# Designing a nanobody against an excisionase family protein

How can one binder satisfy both an oily loop and a polar, arginine-rich edge? This is the problem posed by a site on the excisionase family DNA binding protein of Microbacterium natoriense. Nonpolar groups need shelter from water, while polar groups need new partners when their water is stripped away. All structures and binding effects described here are computed, and none is measured.

Target sequence: MNDDNRQGQLPIDLPGLPRLFTIPQLAEYFGVSVRTVEGWNSRGGGPRSVKIGRHVRYTEDSIREYLASRSVT

Starting nanobody sequence: QVQLQESGGGLVQAGGSLRLSCAASGNSIDDSVVGWYRQAPGKEREFVAGIITDDNTYYADSVKGRFTISRDNAKNTVYLQMNSLKPEDTAVYYCAVAYLSSDDSPGYSYYWGQGTQVTVSS

Co-folded model of the target and the binder:
């Protein structure tokens, strides 16, 4: 069976670096489906993502930039 | 298993330069976020520099403009170029590699090197 990290000693973020949000976390934040956020990555829209190897993540700055762009228009 | 080997530390005169290396084995750093940390005697370990992507690097205010973090995925190695060194930079330097989860989990699994001593004399 897969390993389970239930001990609670794993850090959520790497100290000193900005928080990174997963696709499900972004979906929860905006109240949309994971499929919607995946659509943003393939067709555009939504906050700018960063790709770390094969992993898609979002920074706090990306989210702020997106929110600011919506409030202007 | 994941293992990290730091190298490149030593004794250097103030104003000098050193390049630290953190060579990883076991997993590719391509899927990772890497940070350098340092701990001076009697002090808490502090963040020095980190790299998320080649275009997303971060530095503590005390080292900005003097230190540069980079990585070479082909060698599975992360570097910290330290220029214009000061006695205040004297510390044991540690690399930490955080491997990202590929599932819905937001967490990281961190691995730490054993550290390399950097001593900057006046």
């Amino acid at each position: 069976m897969n390993d389970d990290n239930r001990q609670g000693q794993l850090p959520i973020d790497l100290p000193g670096l900005p928080r990174l949000f997963t696709i499900p976390q972004l979906a929860e934040y905006f109240g949309v489906s994971v499929r919607t956020v995946e659509g943003w990555n393939s067709r555009g829209g939504g906050p700018r993502s960063v790709k770390i190897g094969r992993h898609v993540r979002y920074t706090e700055d990306s989210i702020r930039e997106y929110l600011a762009s919506r409030s202007v228009t | 298993q994941v293992q990290l080997q730091e190298s490149g530390g030593g004794l250097v005169q103030a104003g000098g330069s050193l390049r630290l290396s953190c060579a990883a084995s076991g997993n590719s750093i391509d899927d990772s976020v890497v940070g350098w940390y340092r701990q001076a005697p009697g002090k808490e370990r502090e963040f020095v520099a980190g790299i998320i992507t080649d275009d997303n690097t971060y530095y503590a205010d005390s080292v900005k403009g003097r230190f540069t973090i980079s990585r070479d995925n082909a060698k599975n190695t992360v570097y910290l170029q330290m220029n214009s060194l000061k006695p205040e930079d004297t510390a044991v330097y540690y690399c930490a590699v955080a491997y990202l989860s590929s599932d819905d989990s937001p967490g990281y699994s961190y691995y730490w090197g054993q550290g390399t001593q950097v001593t900057v004399s006046s």

Numbering runs sequentially along each chain and follows no antibody scheme. The binder's variable loops are CDR1, CDR2 and CDR3. At the start, binder Asp30 and Asp31 hydrogen-bond to the backbone of target Gly53 and Arg54, and Asp31 also forms a salt bridge with that arginine. Binder Tyr37, Phe47 and Tyr58 cover the target's loop from Pro15 to Pro18, while binder Leu100 rests against target Ile52, His55 and Arg57.

Each trial modifies the incumbent, the best design so far, and is compared with it. Changes always refer to the binder.

## The face opposite the target's leucines

The first trial examines G50P, and predicted binding is diminished by it. Binder Gly50, in CDR2, only grazes target Leu17, and with proline the model cannot place the binder reliably. Proline restricts the backbone and removes an amide hydrogen, which may disturb the local fold. The incumbent stays.

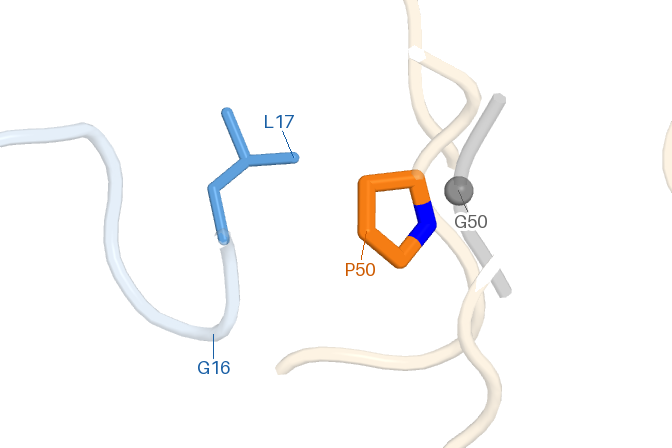
G50P near target Gly16 and Leu17, with the old side chain gray, the new one orange and target residues blue. In every panel, a dashed line is a polar contact in that particular model; a bond that most other predictions lack is treated as absent in the text.

Think of D30Y/V33I/G50K/S109I as a large downgrade to predicted binding. Before the changes, binder Asp30 bonds to target Gly53, Val33 skims a cluster of target leucines, and Ser109 has no lasting partner. Afterward there is no trustworthy binding geometry to inspect. No single change can be blamed, though both failed replacements of Gly50 add bulk, so space there may be tight.

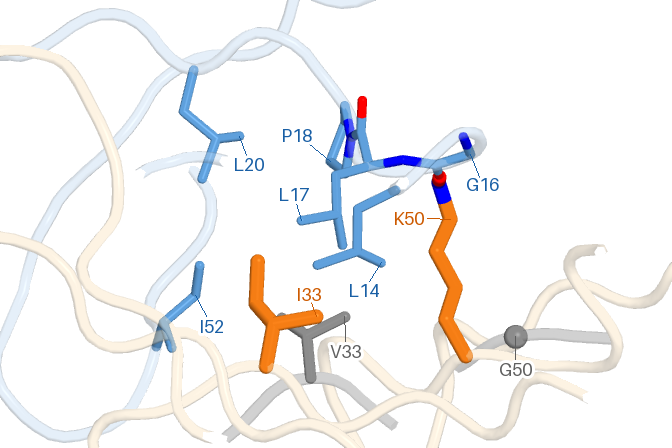
V33I/G50K near target Leu14, Leu17, Leu20 and Ile52.

Basically, V33P/Y110P pushes predicted binding downward. Binder position 33, in CDR1, still brushes the target leucines but leaves target Ile52, and position 110, in CDR3, trades a faint contact with target Asp13 for one with Leu14. Binder Asp30 and Asp31 lose their bonds to the target backbone, suggesting that one or both prolines displace CDR1. The pair is dropped.

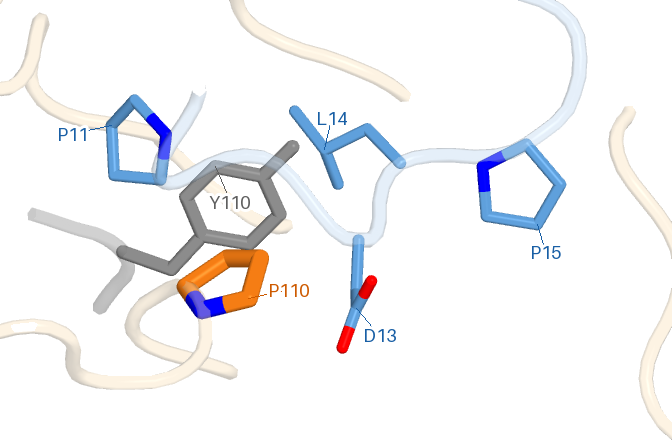
Y110P near target Pro11, Asp13, Leu14 and Pro15.

## CDR3 along the target's strands

With S102M/Y110F, the binder is predicted to hold the target about as before. Binder Met102 only grazes target His55, as serine does. Phe110 gains a backbone hydrogen bond and close contact with target Arg6, yet these bring no clear net benefit, and the starting design remains the incumbent.

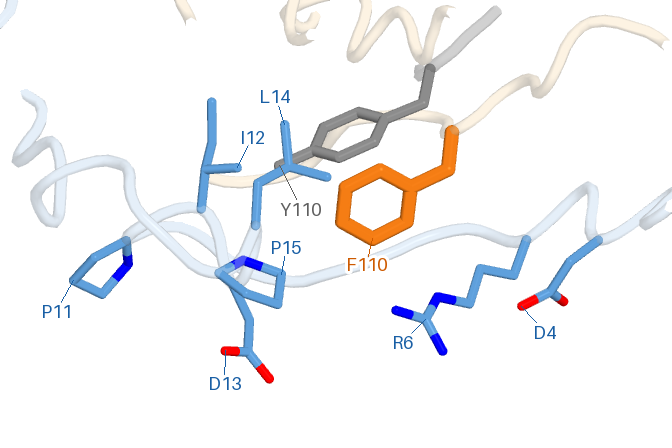
Y110F near target Arg6, Asp13 and Leu14.

Per the model, binding after V34A/S102G moves upward, and both changes are carried forward. Binder position 34, in CDR1, stays at the fringe of target Leu17. Position 102 exchanges a light touch on target His55 for a backbone hydrogen bond to Arg57. Glycine's freedom may let CDR3 settle against this strand, although the alanine could also contribute.

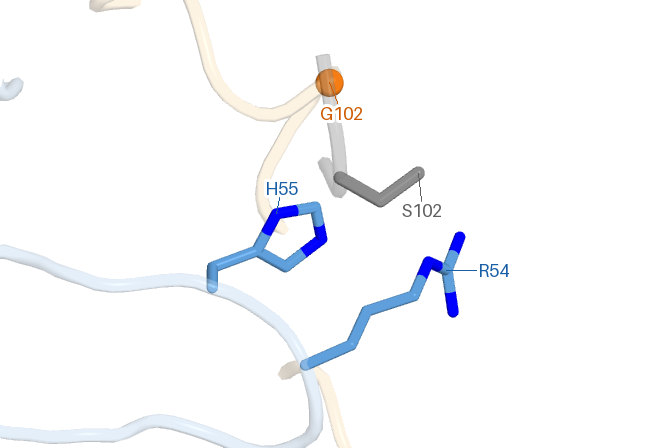
S102G near target Arg54 and His55.

The next trial examines G107E. Modelled binding is enhanced by it, and it joins the incumbent. Binder Gly107 has no steady partner, and glutamate only brushes target Gln9, so contacts explain little. Replacing glycine may limit the loop's flexibility, lowering the cost of holding it still.

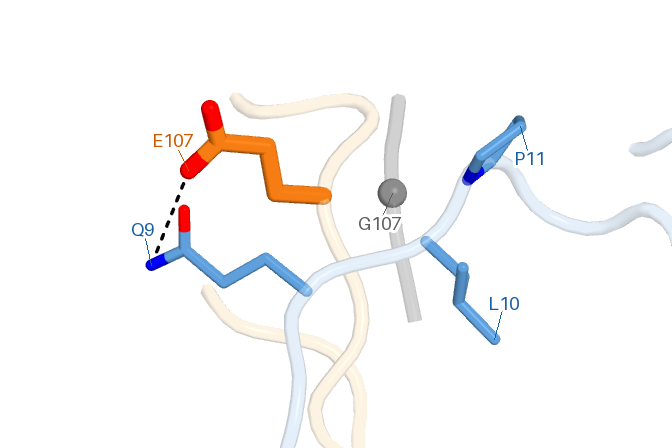
G107E near target Gln9, Leu10 and Pro11.

## Around the target's prolines

Think of Y58Q/D104N as a predicted downgrade, which is not kept. Binder Tyr58, in CDR2, lies against target Pro18, whereas glutamine only skims Gly16 and Pro18. Position 104 keeps its contact with target Pro24 but loses its charge, and binder Tyr111 leaves target Arg6. Aromatic rings stack well on proline, making the lost ring a plausible but unproven cause.

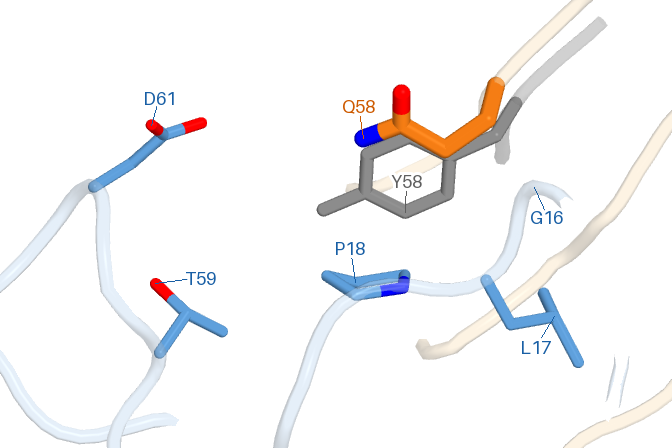
Y58Q near target Gly16, Leu17 and Pro18.

Basically, P106M pushes computed binding downward, so proline stays. Binder Met106 keeps the contact with target Gln25 and reaches Pro11 as well. However, binder Ser105 loses its backbone bond to target Arg57, and Tyr111 again leaves Arg6. Proline probably shapes CDR3 in a way that extra side-chain contact cannot replace.

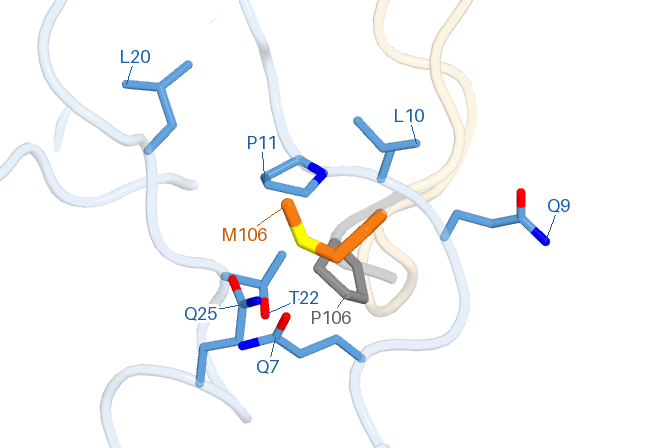
P106M near target Pro11, Thr22 and Gln25.

With D103Q/Y110T, the binder may well bind much as before, according to the prediction. Binder Asp103 hydrogen-bonds to target His55 and Arg57, while glutamine bonds to both, adds the Val56 backbone and nestles against the strand. Thr110 contacts target Leu14 as tyrosine does, and binder Tyr111 loses Arg6. With no clear net gain, the incumbent stands.

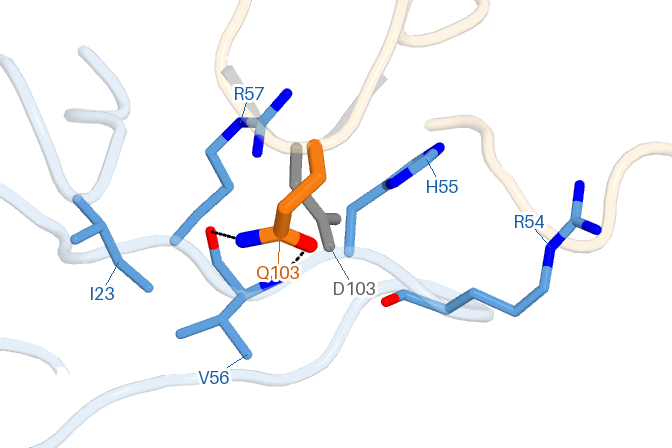
D103Q near target His55, Val56 and Arg57.

Per the model, D103M/P106V moves binding downward, and the pair is discarded. Binder Met103 gives up the hydrogen bonds to target His55 and Arg57, only skimming Thr22 and Arg57. Val106 has a looser hold on target Gln25, and binder Tyr111 slips from Arg6. The loss of either the polar side chain or the proline could be responsible.

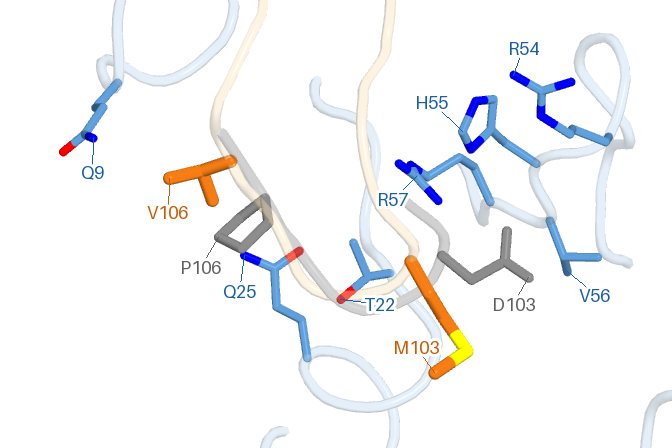
D103M/P106V near target Thr22, Gln25, His55 and Arg57.

Here E107Y is examined, and predicted binding is essentially unaffected, so glutamate stays. Binder Tyr107 spreads over target Gln9, Leu10 and Pro11, where glutamate hardly reaches, while Tyr111 loses Arg6. That such different residues perform alike fits the idea that replacing glycine matters more here than charge or contact area.

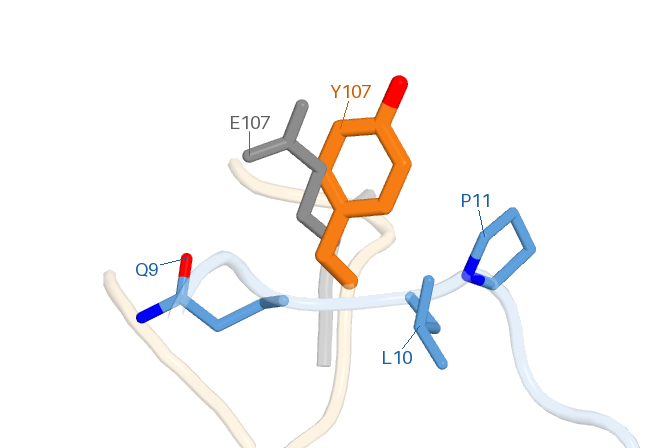
E107Y near target Gln9, Leu10 and Pro11.

## The nonpolar surface around target Leu20

Think of I52M/L100T/P106V/Y111T as a downgrade to modelled binding. Binder Met52 keeps target Pro18 but loses target Ile52, and the shorter Thr100 only grazes the surface that leucine covers. Val106 moves from target Gln25 to Leu20 and Phe21, while Thr111 loses Arg6. The binder shifts, and Asp31 takes over from Asp30 in bonding to target Gly53, giving up its bond to the Arg54 backbone. The causes cannot be separated, and nothing is kept.

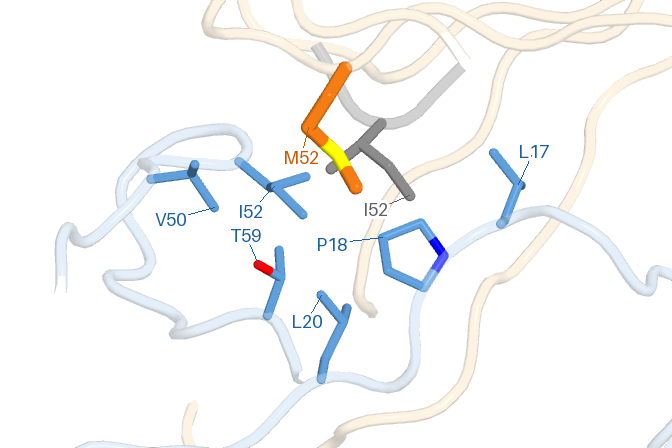
I52M near target Pro18, Leu20, Val50 and Ile52.

Basically, Y58A/Y108S pushes predicted binding sharply downward, and the incumbent stays. Binder Ala58 keeps only a faint contact with target Gly16 and Pro18, and Ser108 abandons the hold that tyrosine has on target Ile12 and Leu20. Binder Ser101 gains backbone bonds to target His55 and Arg57, but Gly102 and Asp103 lose bonds there, and Tyr37 no longer sits snugly against target Pro15. Removing both rings probably leaves nonpolar surface poorly covered.

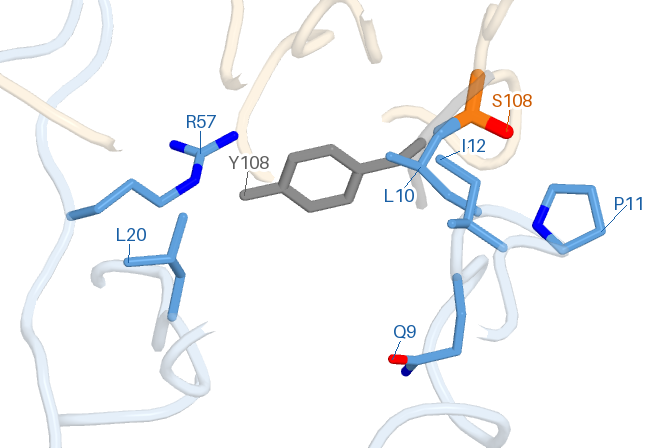
Y108S near target Leu10, Ile12 and Leu20.

With Y108F, the binder is expected to bind about as well as the incumbent, which is retained. The ring moves from target Ile12 and Leu20 to Leu14, and binder Tyr111 loses Arg6. The hydroxyl at position 108 thus seems dispensable, with the ring still finding a nonpolar partner.

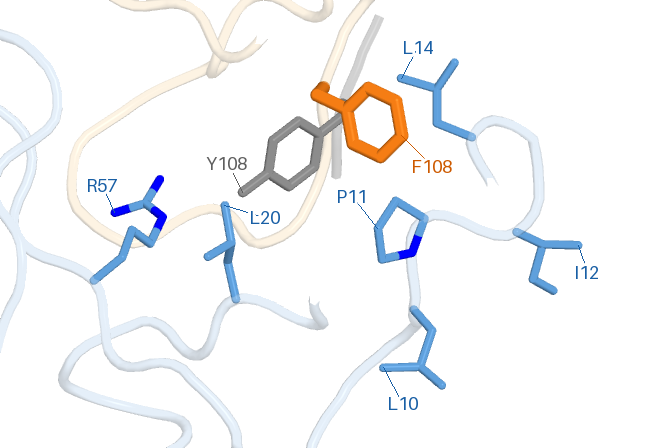
Y108F near target Ile12, Leu14 and Leu20.

## The target's helices and neighbouring strands

Per the model, binding after I52L/N56Y/D103Q/D104Y moves upward, and all four changes enter the incumbent. In CDR2, binder Leu52 keeps target Pro18 and exchanges target Ile52 for Leu20. Tyr56 covers target Val50, which asparagine only brushes, and hydrogen-bonds to Arg48. In CDR3, Gln103 again bonds along target His55 to Arg57, while Tyr104 extends the contact with target Pro24 to Ile23 and hydrogen-bonds to Glu38.

Each new tyrosine pairs nonpolar contact with a polar bond, though this trial cannot divide the credit. Binder Tyr111 loses target Arg6 here too, so that contact appears to be a poor guide to outcome.

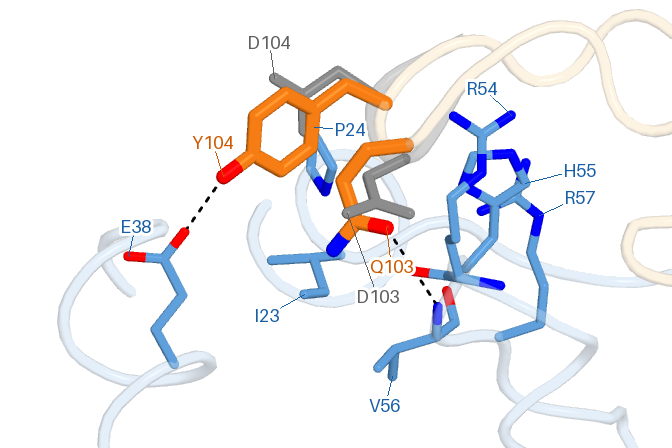
D103Q/D104Y near target Ile23, Pro24, Glu38, His55 and Arg57.

Here S105F/Y111P is examined. Predicted binding is greatly diminished, and the pair is dropped. Binder Phe105 reaches target Ile12 but forfeits serine's backbone bond to Arg57, and Pro111 loses tyrosine's contact with target Asn5. The binder shifts, gaining contacts with target Leu17, while its Leu52 leaves target Pro18 and its Gln103 loses the His55 bond. Added bulk or a constrained backbone may pull CDR3 out of alignment.

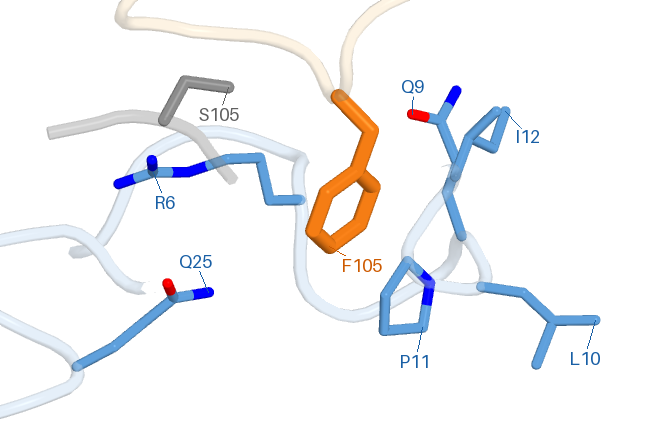
S105F near target Leu10, Pro11 and Ile12, with the old binder laid onto the new pose.

Think of Y104I as a large downgrade to predicted binding, so tyrosine stays. Binder Ile104 still contacts target Pro24 but loses Ile23 and the hydrogen bond to Glu38. Neighbouring Gln103 rearranges, exchanging its backbone bond to target His55 for a bond to the Arg54 backbone. This isolated change suggests that nonpolar character alone is insufficient, and that tyrosine's reach and hydroxyl suit the site.

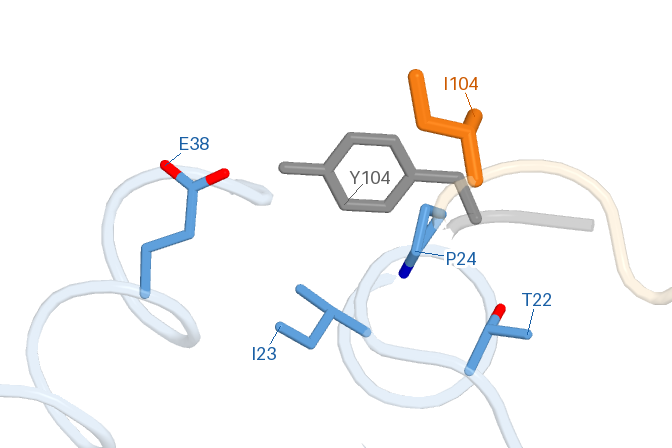
Y104I near target Ile23, Pro24 and Glu38.

## What this target wants

The best design carries V34A/I52L/N56Y/S102G/D103Q/D104Y/G107E. Its predicted binding is far better than that of the starting design, with moderate confidence in the modelled interface.

Final nanobody sequence: QVQLQESGGGLVQAGGSLRLSCAASGNSIDDSVAGWYRQAPGKEREFVAGILTDDYTYYADSVKGRFTISRDNAKNTVYLQMNSLKPEDTAVYYCAVAYLSGQYSPEYSYYWGQGTQVTVSS

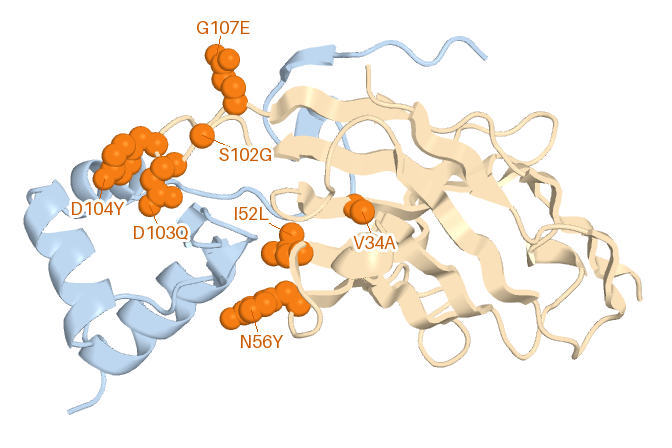
The whole final complex, with the target pale blue, the binder pale orange and side chains that differ from the start as orange spheres.

The predictions favor a CDR3 that hydrogen-bonds along target His55 to Arg57, using binder Gly102, a polar residue at 103 and Ser105. Leu100 supplies nonpolar contact alongside, and Asp30 and Asp31 hold the adjacent target turn. Pro106 and a residue other than glycine at 107 appear to support the loop's shape.

They also favor tyrosine where nonpolar surface borders a charged group, most clearly at binder position 104 beside target Glu38, and possibly at 56 beside target Arg48. Binder Tyr37, Phe47, Leu52 and Tyr58 cover the target's oily loop, and either tyrosine or phenylalanine serves at 108.

The predictions disfavor replacing binder Gly50 or Pro106, introducing prolines at the positions tried, and stripping the rings from 58 and 108 together, although much of this evidence comes from combined changes. Extra contact is also suspect when it costs backbone hydrogen bonds to the target's strand.